Student: The target is a bacterial oxidized purine nucleoside triphosphate hydrolase: MNIKEYELRLVEPPRQVTITLLLRDHEILLAMKKRGFGSGKWNGVGGKAGQNETVLEAAVRETQEEICVVPKDLQHVGLITFYHPYSHDGQGFNQQVSVYLSRDWQGEPQETEEMRPQWFDLDAIPYHVMWWDDEIWLPLVLSGKKVLAAFMFDENEKIIDQIVEPVVDLN

The starting antibody Fv, numbered sequentially along each chain, is: VH: QVQLVQSGAEVKKPGASVKVSCKASGYTSTLYFINWVRQAPGQGLEWMGDIVIFLGTTQYDKKFQGRVTMTRDTSISTAYMELSRLRSDDTAVYYCAREPILDDGPTGMDVWGQGTTVTVSS VL: DIQMTQSPSFLSASVGDRVTITCRASQGVSSKLAWYQQKPEKAPKRLIYAASNLDSGVPSRFSGSGSGTEFTLTISSLQPEDFATYYCQQYKGSTYTFGQGTKLEIK

Predicted starting complex, target first:
């Protein structure tokens, strides 16, 4: 089964999630999750959008909660859907991630109980300790492109299909 | 379209406090900062601090730290600035000004309130 | 704090003149600079943002230029309604600061 076939079967929208990446000069801010799912991997800051907020509001809230800064700008640069059709006993588990860049913020990034932020040179991004899809879409975003993508995973969390499209705008 | 309407003029004695309100209309998003700027008679503009309307997070200029408190009530689209332990040199016009969170970068203060005159005299 | 210094503090000019006001920052602010016009007993009005972007409804005789530490506001042909005080303001730093202002009078 490929992504296009799976999408035709879907009756529920995917869970809405945010990732925000701070950029300065030649550096990107990544954060290490201290516990829970994804601990031990570098990622952007973000999380699940609540029912009483927009996705953009969730990006602002999560960035403040996780690293103590308030973005003054948020550029939508990626819309990436992750399909897990074999999880939850075959019911599926799907997430749609909105990726934002920020170049201006209020405050200074700080370690919290949940996250440890660190600046990385853009030439030294630690892809080997990040989610393996990041190496596919993040370089496109950092080159100044916007990305529309989907990845589908098997029961062992291996990518079995992907669509990656650089786009002019995300709508 | 977007308007900021401030509370009326105030006359206070030294040592008192003043609380100025700033009501936003014509804009439904909460993703913006309200900046507070004052101007003493015959003088220039002086930034005092800001508040993020969605989160309520504040930042104050060091000059006012400990005397200023900025708050908001999102249910009535209103921001507040309170200045305590007033002195005669706090006599000024106090402005609120909007700074929206945008996708292509910050742009400074795009909409200003009409100003609130605060006079501090014995 | 990033200090903003305007020059001149006071300027007298005639209708039709080309007027230039400069603003210098003590540290680089890239293009995060706005220009405001303030008429007596009125709130400031934004003219220019991001150093060079003209705000909606502002006459094309106004222009801004510069980046980093040096900025210029130009009025190409002064009109009677341009009589006002002009402020530059940086929004790069954590603390926002204004220039001291330039009062423009008509001869």
């Amino acid at each position: 089964m490929n992504i296009k076939e799976y999408e035709l079967r879907l009756v529920e929208p995917p869970r809405q999630v945010t990732i925000t990446l701070l950029l300065r000069d030649h550096e990107i801010l990544l954060a290490m999750k201290k516990r829970g799912f994804g601990s031990g991997k570098w990622n952007g800051v973000g999380g699940k959008a609540g029912q009483n907020e927009t996705v953009l509001e969730a990006a602002v809230r999560e960035t403040q909660e996780e690293i103590c800064v308030v973005p003054k700008d948020l550029q939508h640069v990626g819309l990436i859907t992750f399909y897990h059709p074999y999880s939850h006993d075959g019911q599926g588990f799907n997430q749609q991630v909105s990726v934002y860049l920020s170049r201006d913020w209020q405050g200074e990034p700080q370690e919290t109980e949940e996250m440890r932020p660190q600046w990385f040179d853009l030439d030294a991004i630690p892809y080997h300790v990040m989610w393996w899809d990041d190496e596919i879409w993040l370089p496109l975003v950092l080159s100044g492109k916007k990305v529309l993508a989907a990845f589908m995973f098997d029961e062992n969390e291996k990518i079995i299909d992907q669509i990656v499209e650089p786009v002019v705008d995300l709508n | 379209q977007v308007q900021l309407v401030q509370s009326g003029a105030e006359v206070k004695k030294p040592g008192a406090s003043v609380k100025v309100s700033c009501k936003a209309s014509g804009y439904t998003s909460t993703l913006y900062f309200i900046n507070w700027v004052r101007q003493a008679p015959g003088q220039g503009l002086e930034w005092m601090g800001d508040i993020v309307i969605f989160l309520g997070t504040t930042q104050y200029d060091k000059k006012f730290q400990g005397r200023v408190t900025m708050t908001r009530d999102t249910s009535i689209s209103t921001a507040y600035m309170e200045l305590s332990r007033l002195r005669s040199d706090d006599t000024a016009v106090y402005y609120c000004a909007r700074e929206p969170i945008l996708d292509d970068g910050p742009t400074g203060m795009d909409v200003w309130g009409q100003g609130t005159t605060v006079t501090v005299s014995s | 704090d990033i200090q903003m210094t305007q020059s001149p503090s006071f300027l007298s000019a005639s209708v039709g003149d080309r007027v230039t006001i400069t603003c210098r920052a003590s540290q680089g602010v890239s293009s995060k600079l706005a220009w405001y016009q303030q008429k007596p007993e009125k709130a400031p009005k934004r003219l220019i943002y991001a150093a060079s972007n003209l705000d909606s409804g502002v006459p094309s005789r106004f222009s801004g230029s510069g980046s980093g530490t040096e900025f210029t506001l130009t009025i190409s042909s002064l009109q009677p309604e341009d009589f006002a005080t002009y402020y530059c303001q940086q929004y790069k730093g954590s603390t926002y600061t204004f220039g001291q202002g330039t009062k423009l009078e008509i001869k």

Tutor: Every structure and binding outcome here is a computational prediction, with no measurement behind it.

Student: Where does the heavy-chain L55F variant stand relative to its parent, the starting design?

Tutor: Far behind in predicted binding. The leucine nestles against target V60, R61 and Q64 on a helix, and V70 on a loop. Phenylalanine may be too bulky there, but the variant cannot be placed reliably on the target, so its contacts are unknown.

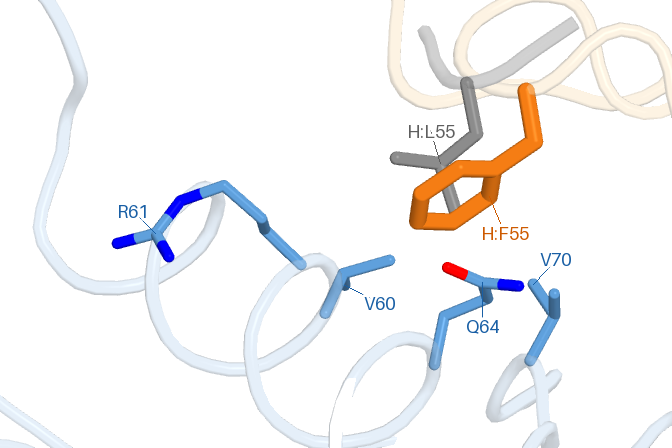
Heavy-chain L55F beside target V60, R61, Q64 and V70, with the old side chain gray, the new one orange and target residues blue. Throughout, dashed lines are the polar contacts of just the one model drawn; only those that persist from model to model count as bonds in the text.

Student: True or false: heavy-chain D50Y/D103F is predicted to bind less tightly than the parent.

Tutor: True, far less tightly in the model. Heavy-chain Y50 rests against target Q106 but loses the aspartate's hydrogen bond to it, while heavy-chain F103 presses on target L74 and Q75, previously only grazed. Heavy-chain E99 gains a salt bridge to target K72, and heavy-chain Q59 leaves Q106. The disturbance around Q106 may outweigh the gains, though neither change is tested alone.

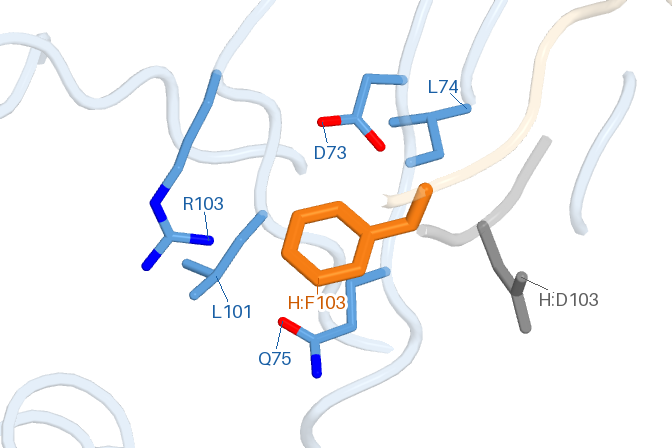
Heavy-chain D103F with target D73, L74, Q75, L101 and R103.

Student: Rate light-chain K32Y as positive, negative or null for affinity.

Tutor: Positive, by prediction, and it becomes the parent. This CDR-L1 position gives up a salt bridge to target D104 but stays against that residue. Target K72 gains hydrogen bonds from the backbones of light-chain Y91 and G93, plus contact with heavy-chain P106. Better seating around K72 may repay the lost charge pair.

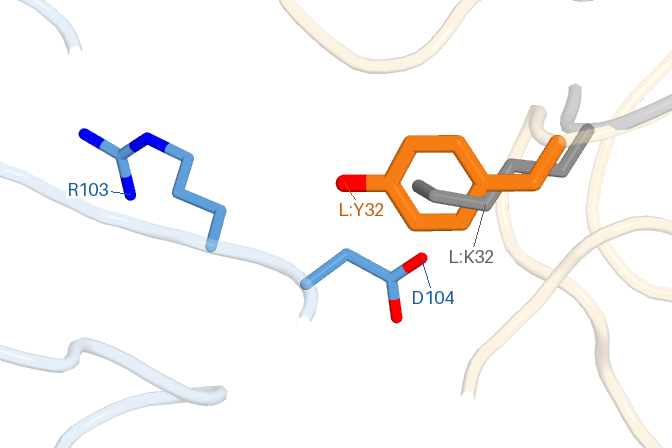
Light-chain K32Y near target R103 and D104.

Student: How does heavy-chain P100W stack up against this parent?

Tutor: Far behind it in modelled binding. The proline only brushes target K72, and tryptophan finds no lasting partner. Heavy-chain L55 also loses target V60, and heavy-chain P106 loses target D104. Proline restricts the backbone, so its job may be to shape CDR-H3.

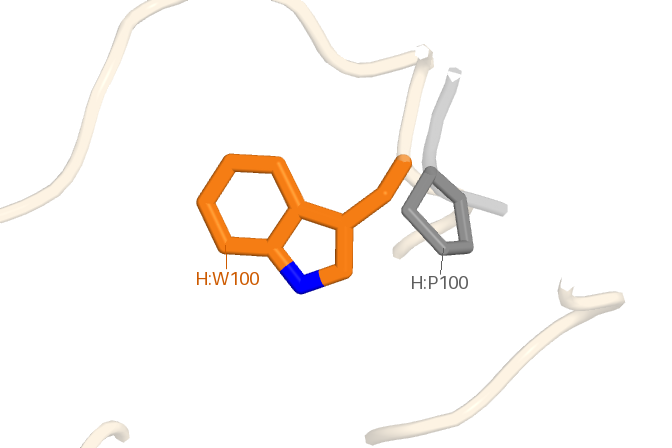
Heavy-chain P100W, with no target residue near enough to draw.

Student: Does heavy-chain L55F make a weaker binder with light-chain Y32 in place?

Tutor: Yes, much weaker, the prediction says. The ring reaches the same target residues as leucine, but heavy-chain F54 loses target E57, and heavy-chain P106 loses target K72 and D104. New polar contacts from heavy-chain D50 and T57 do not compensate. Fitting the ring probably displaces other parts of the interface.

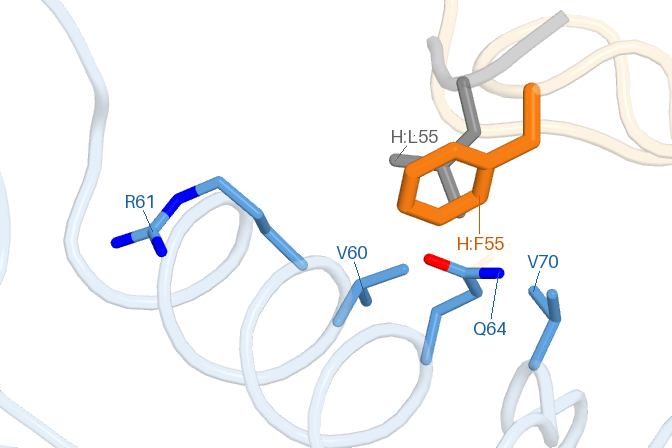
Heavy-chain L55F among target V60, R61, Q64 and V70.

Student: Assume heavy-chain F54Y is introduced. Is binding predicted to drop?

Tutor: No, it's predicted to rise, and the change is carried forward. This CDR-H2 ring still lies against E57 on the target helix, and its new hydroxyl forms a hydrogen bond with target E53. A donor plausibly suits this acidic patch.

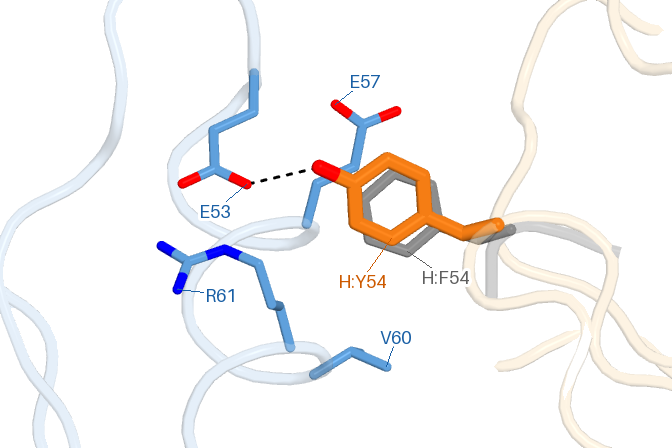
Heavy-chain F54Y with target E53, E57, V60 and R61.

Student: Where does heavy-chain Y54W stand relative to that parent?

Tutor: Behind it in predicted binding, so tyrosine stays. Tryptophan spreads over target E53, E57 and V60, and trades the hydrogen bond with E53 for one to the backbone of E57. The larger ring may fit less comfortably, but the contacts alone don't explain the decline.

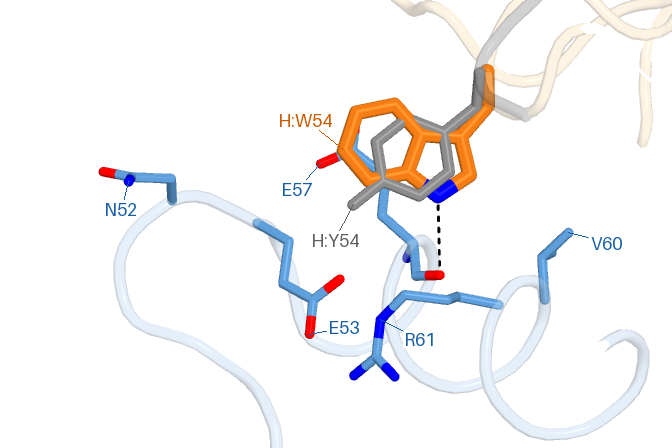
Heavy-chain Y54W with target N52, E53, E57, V60 and R61.

Student: True or false: heavy-chain V52L/L102T is predicted to bind less tightly than the parent.

Tutor: False; it is expected to bind more tightly, and both changes are kept. Heavy-chain L52 touches target V70, as valine does. In CDR-H3, T102 loses the leucine's backbone-to-backbone hydrogen bond with target L74 and only skims the surface.

Elsewhere, heavy-chain Y54 settles against target E53, and light-chain Y32 gains packing and a hydrogen bond with target D73. Other contacts go, including a hydrogen bond from heavy-chain T30 to target E57. The benefit may lie in this overall adjustment, and neither change can take the credit alone.

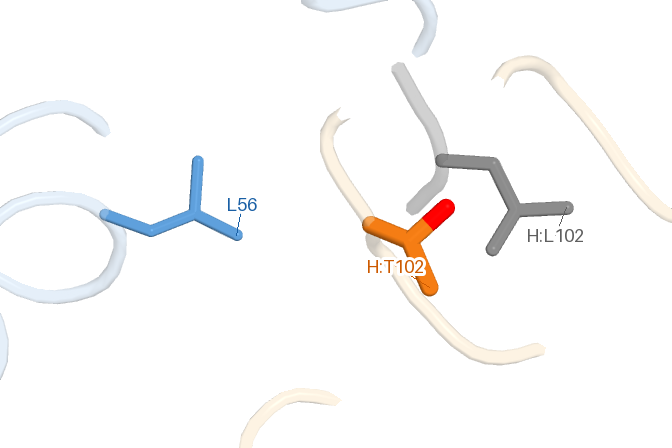
Heavy-chain L102T near target L56.

Student: Rate heavy-chain Y54K/G105V as positive, negative or null for affinity.

Tutor: Most likely null, as computed, so the parent stays. Lysine keeps contact with target E57 and replaces the hydrogen bond to E53 with a salt bridge, perhaps an even trade. The glycine grazes target D73 and L74, whereas valine holds no steady contact, and heavy-chain L55 loses target V60. The two changes could also offset each other.

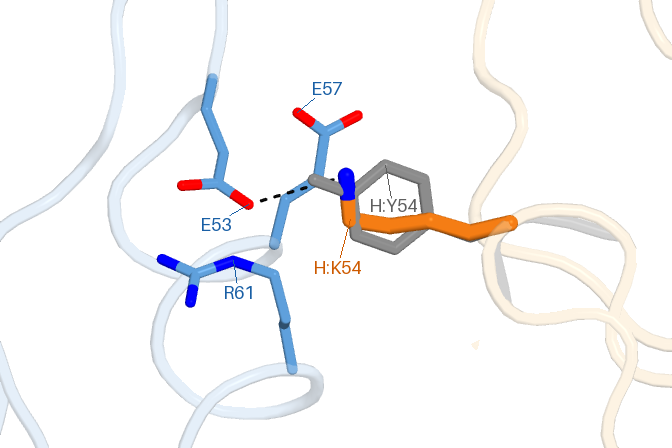
Heavy-chain Y54K with target E53, E57 and R61.

Student: How does light-chain Y32K stack up against the parent?

Tutor: Roughly level in predicted binding, and tyrosine is retained. Lysine restores the salt bridge to target D104 but gives up D73. Heavy-chain T102 gains the backbone hydrogen bond to target L74, while light-chain G93 loses its bond to target K72. Tyrosine's earlier advantage seems to depend on the surrounding sequence.

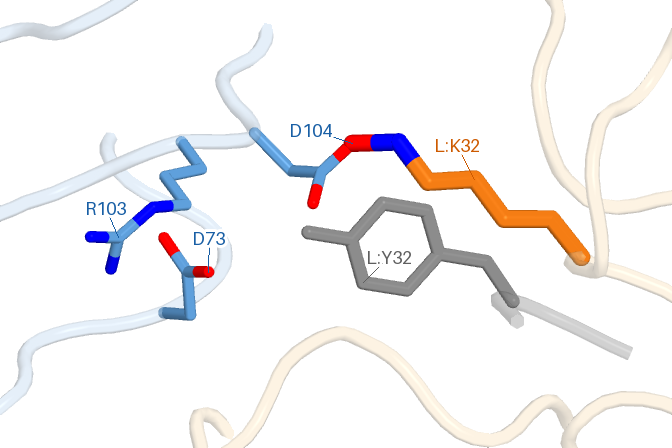
Light-chain Y32K with target D73, R103 and D104.

Student: Does heavy-chain Y54F make this a weaker binder?

Tutor: No, modelled binding is about the same, and the parent stands. Phenylalanine loses target E53 but lies against E57 and R61, while heavy-chain L55 slips off target V60. The hydroxyl that helps in the earlier parent appears dispensable in this one.

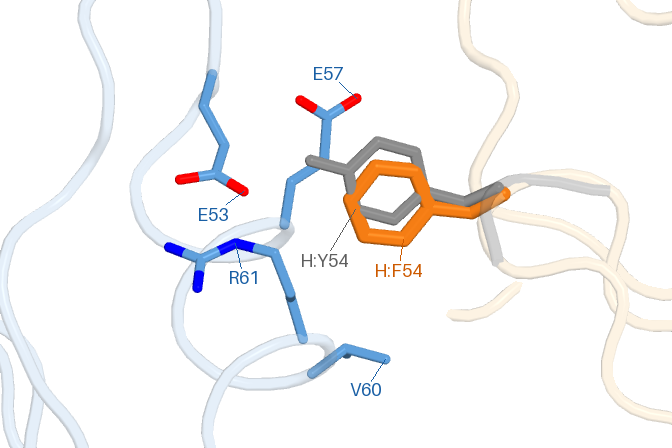
Heavy-chain Y54F with target E53, E57, V60 and R61.

Student: Assume light-chain Y91S is introduced. Is binding predicted to drop?

Tutor: Yes, it's predicted to drop steeply. The hydrogen bond to target K72 survives, since it comes from the backbone. Yet heavy-chain L52, Y54 and P106 lose their packing against target V70, E53 and D73 respectively, although other heavy-chain contacts appear. The tyrosine ring may brace the antibody's loops, an indirect role the target contacts cannot confirm.

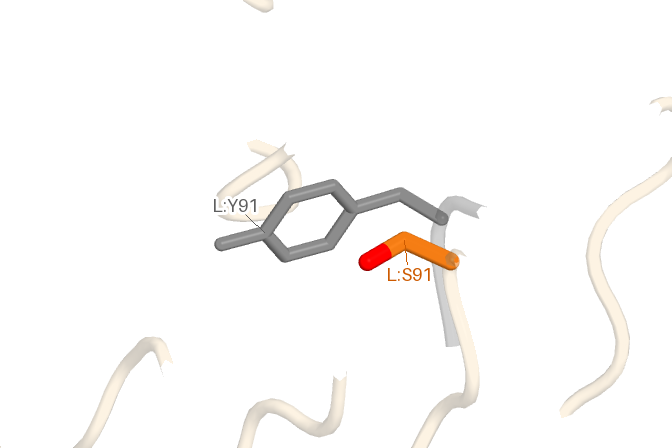
Light-chain Y91S, with no target residue close enough to show.

Student: Where does heavy-chain L31D/Y54F stand relative to the parent?

Tutor: Far behind in predicted binding, with no dependable bound arrangement to inspect. In the parent, L31 of CDR-H1 sits against target L56, E57 and V60, and heavy-chain Y54 engages target E53 and E57. Since Y54F alone is about neutral, L31D is the likely cause. Aspartate would put a negative charge against hydrophobic side chains and beside a glutamate.

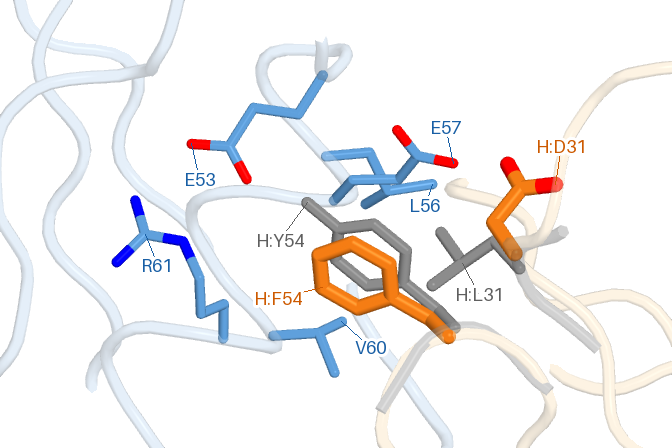
Heavy-chain L31D/Y54F with target E53, L56, E57, V60 and R61.

Student: True or false: light-chain Y32H is predicted to bind less tightly than the parent.

Tutor: False; computed binding is roughly equal, so the change is not kept. Histidine leaves target D73, but stays against D104 and hydrogen-bonds to it. Heavy-chain I101 picks up target D73 and heavy-chain T102 bonds to the backbone of target L74, while heavy-chain L52 loses target V70. These exchanges appear to balance.

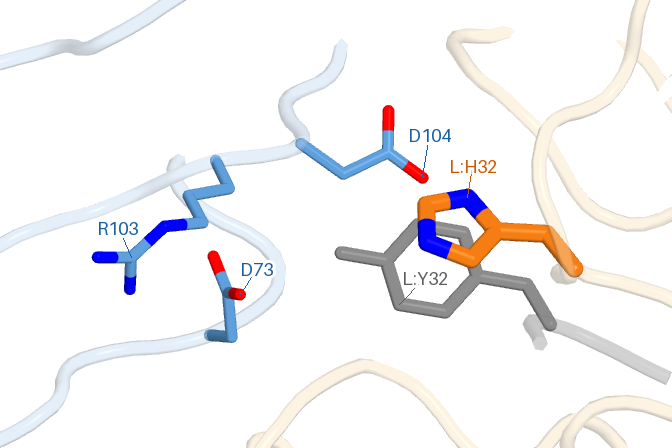
Light-chain Y32H with target D73, R103 and D104.

Student: Which design is best overall?

Tutor: The one combining light-chain K32Y with heavy-chain V52L/F54Y/L102T. It has a confidently modelled interface and is predicted to bind far better than the start: VH: QVQLVQSGAEVKKPGASVKVSCKASGYTSTLYFINWVRQAPGQGLEWMGDILIYLGTTQYDKKFQGRVTMTRDTSISTAYMELSRLRSDDTAVYYCAREPITDDGPTGMDVWGQGTTVTVSS VL: DIQMTQSPSFLSASVGDRVTITCRASQGVSSYLAWYQQKPEKAPKRLIYAASNLDSGVPSRFSGSGSGTEFTLTISSLQPEDFATYYCQQYKGSTYTFGQGTKLEIK

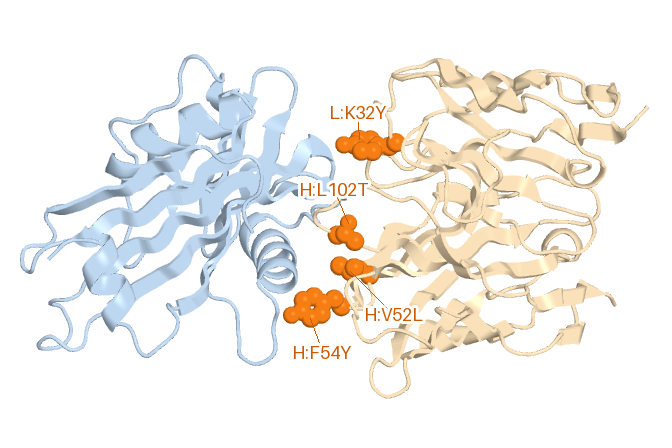
The final complex, with the target pale blue, the binder pale orange and side chains that differ from the start as orange spheres.

Student: What does this target want from a binder?

Tutor: The predictions favor leucines at heavy-chain 31 and 55, against the target helix around V60. Beside target E53 and E57, heavy-chain 54 suits tyrosine, with phenylalanine comparable in the final background and lysine comparable alongside G105V. Heavy-chain L52 and T102 are favored as a pair.

On the target's loops, the best model has light-chain Y91, G93 and Y96 hydrogen-bonding to K72, heavy-chain D50 bonding to Q106, and heavy-chain F33 touching both. Light-chain 32, facing target D104, accepts tyrosine, lysine or histidine in that design.

The predictions argue against a negative charge at heavy-chain 31, phenylalanine at 55, tryptophan at 54, and heavy-chain D50Y/D103F together. They also favor keeping heavy-chain P100 and light-chain Y91, whose side chains hardly meet the target but may hold the binding loops in shape.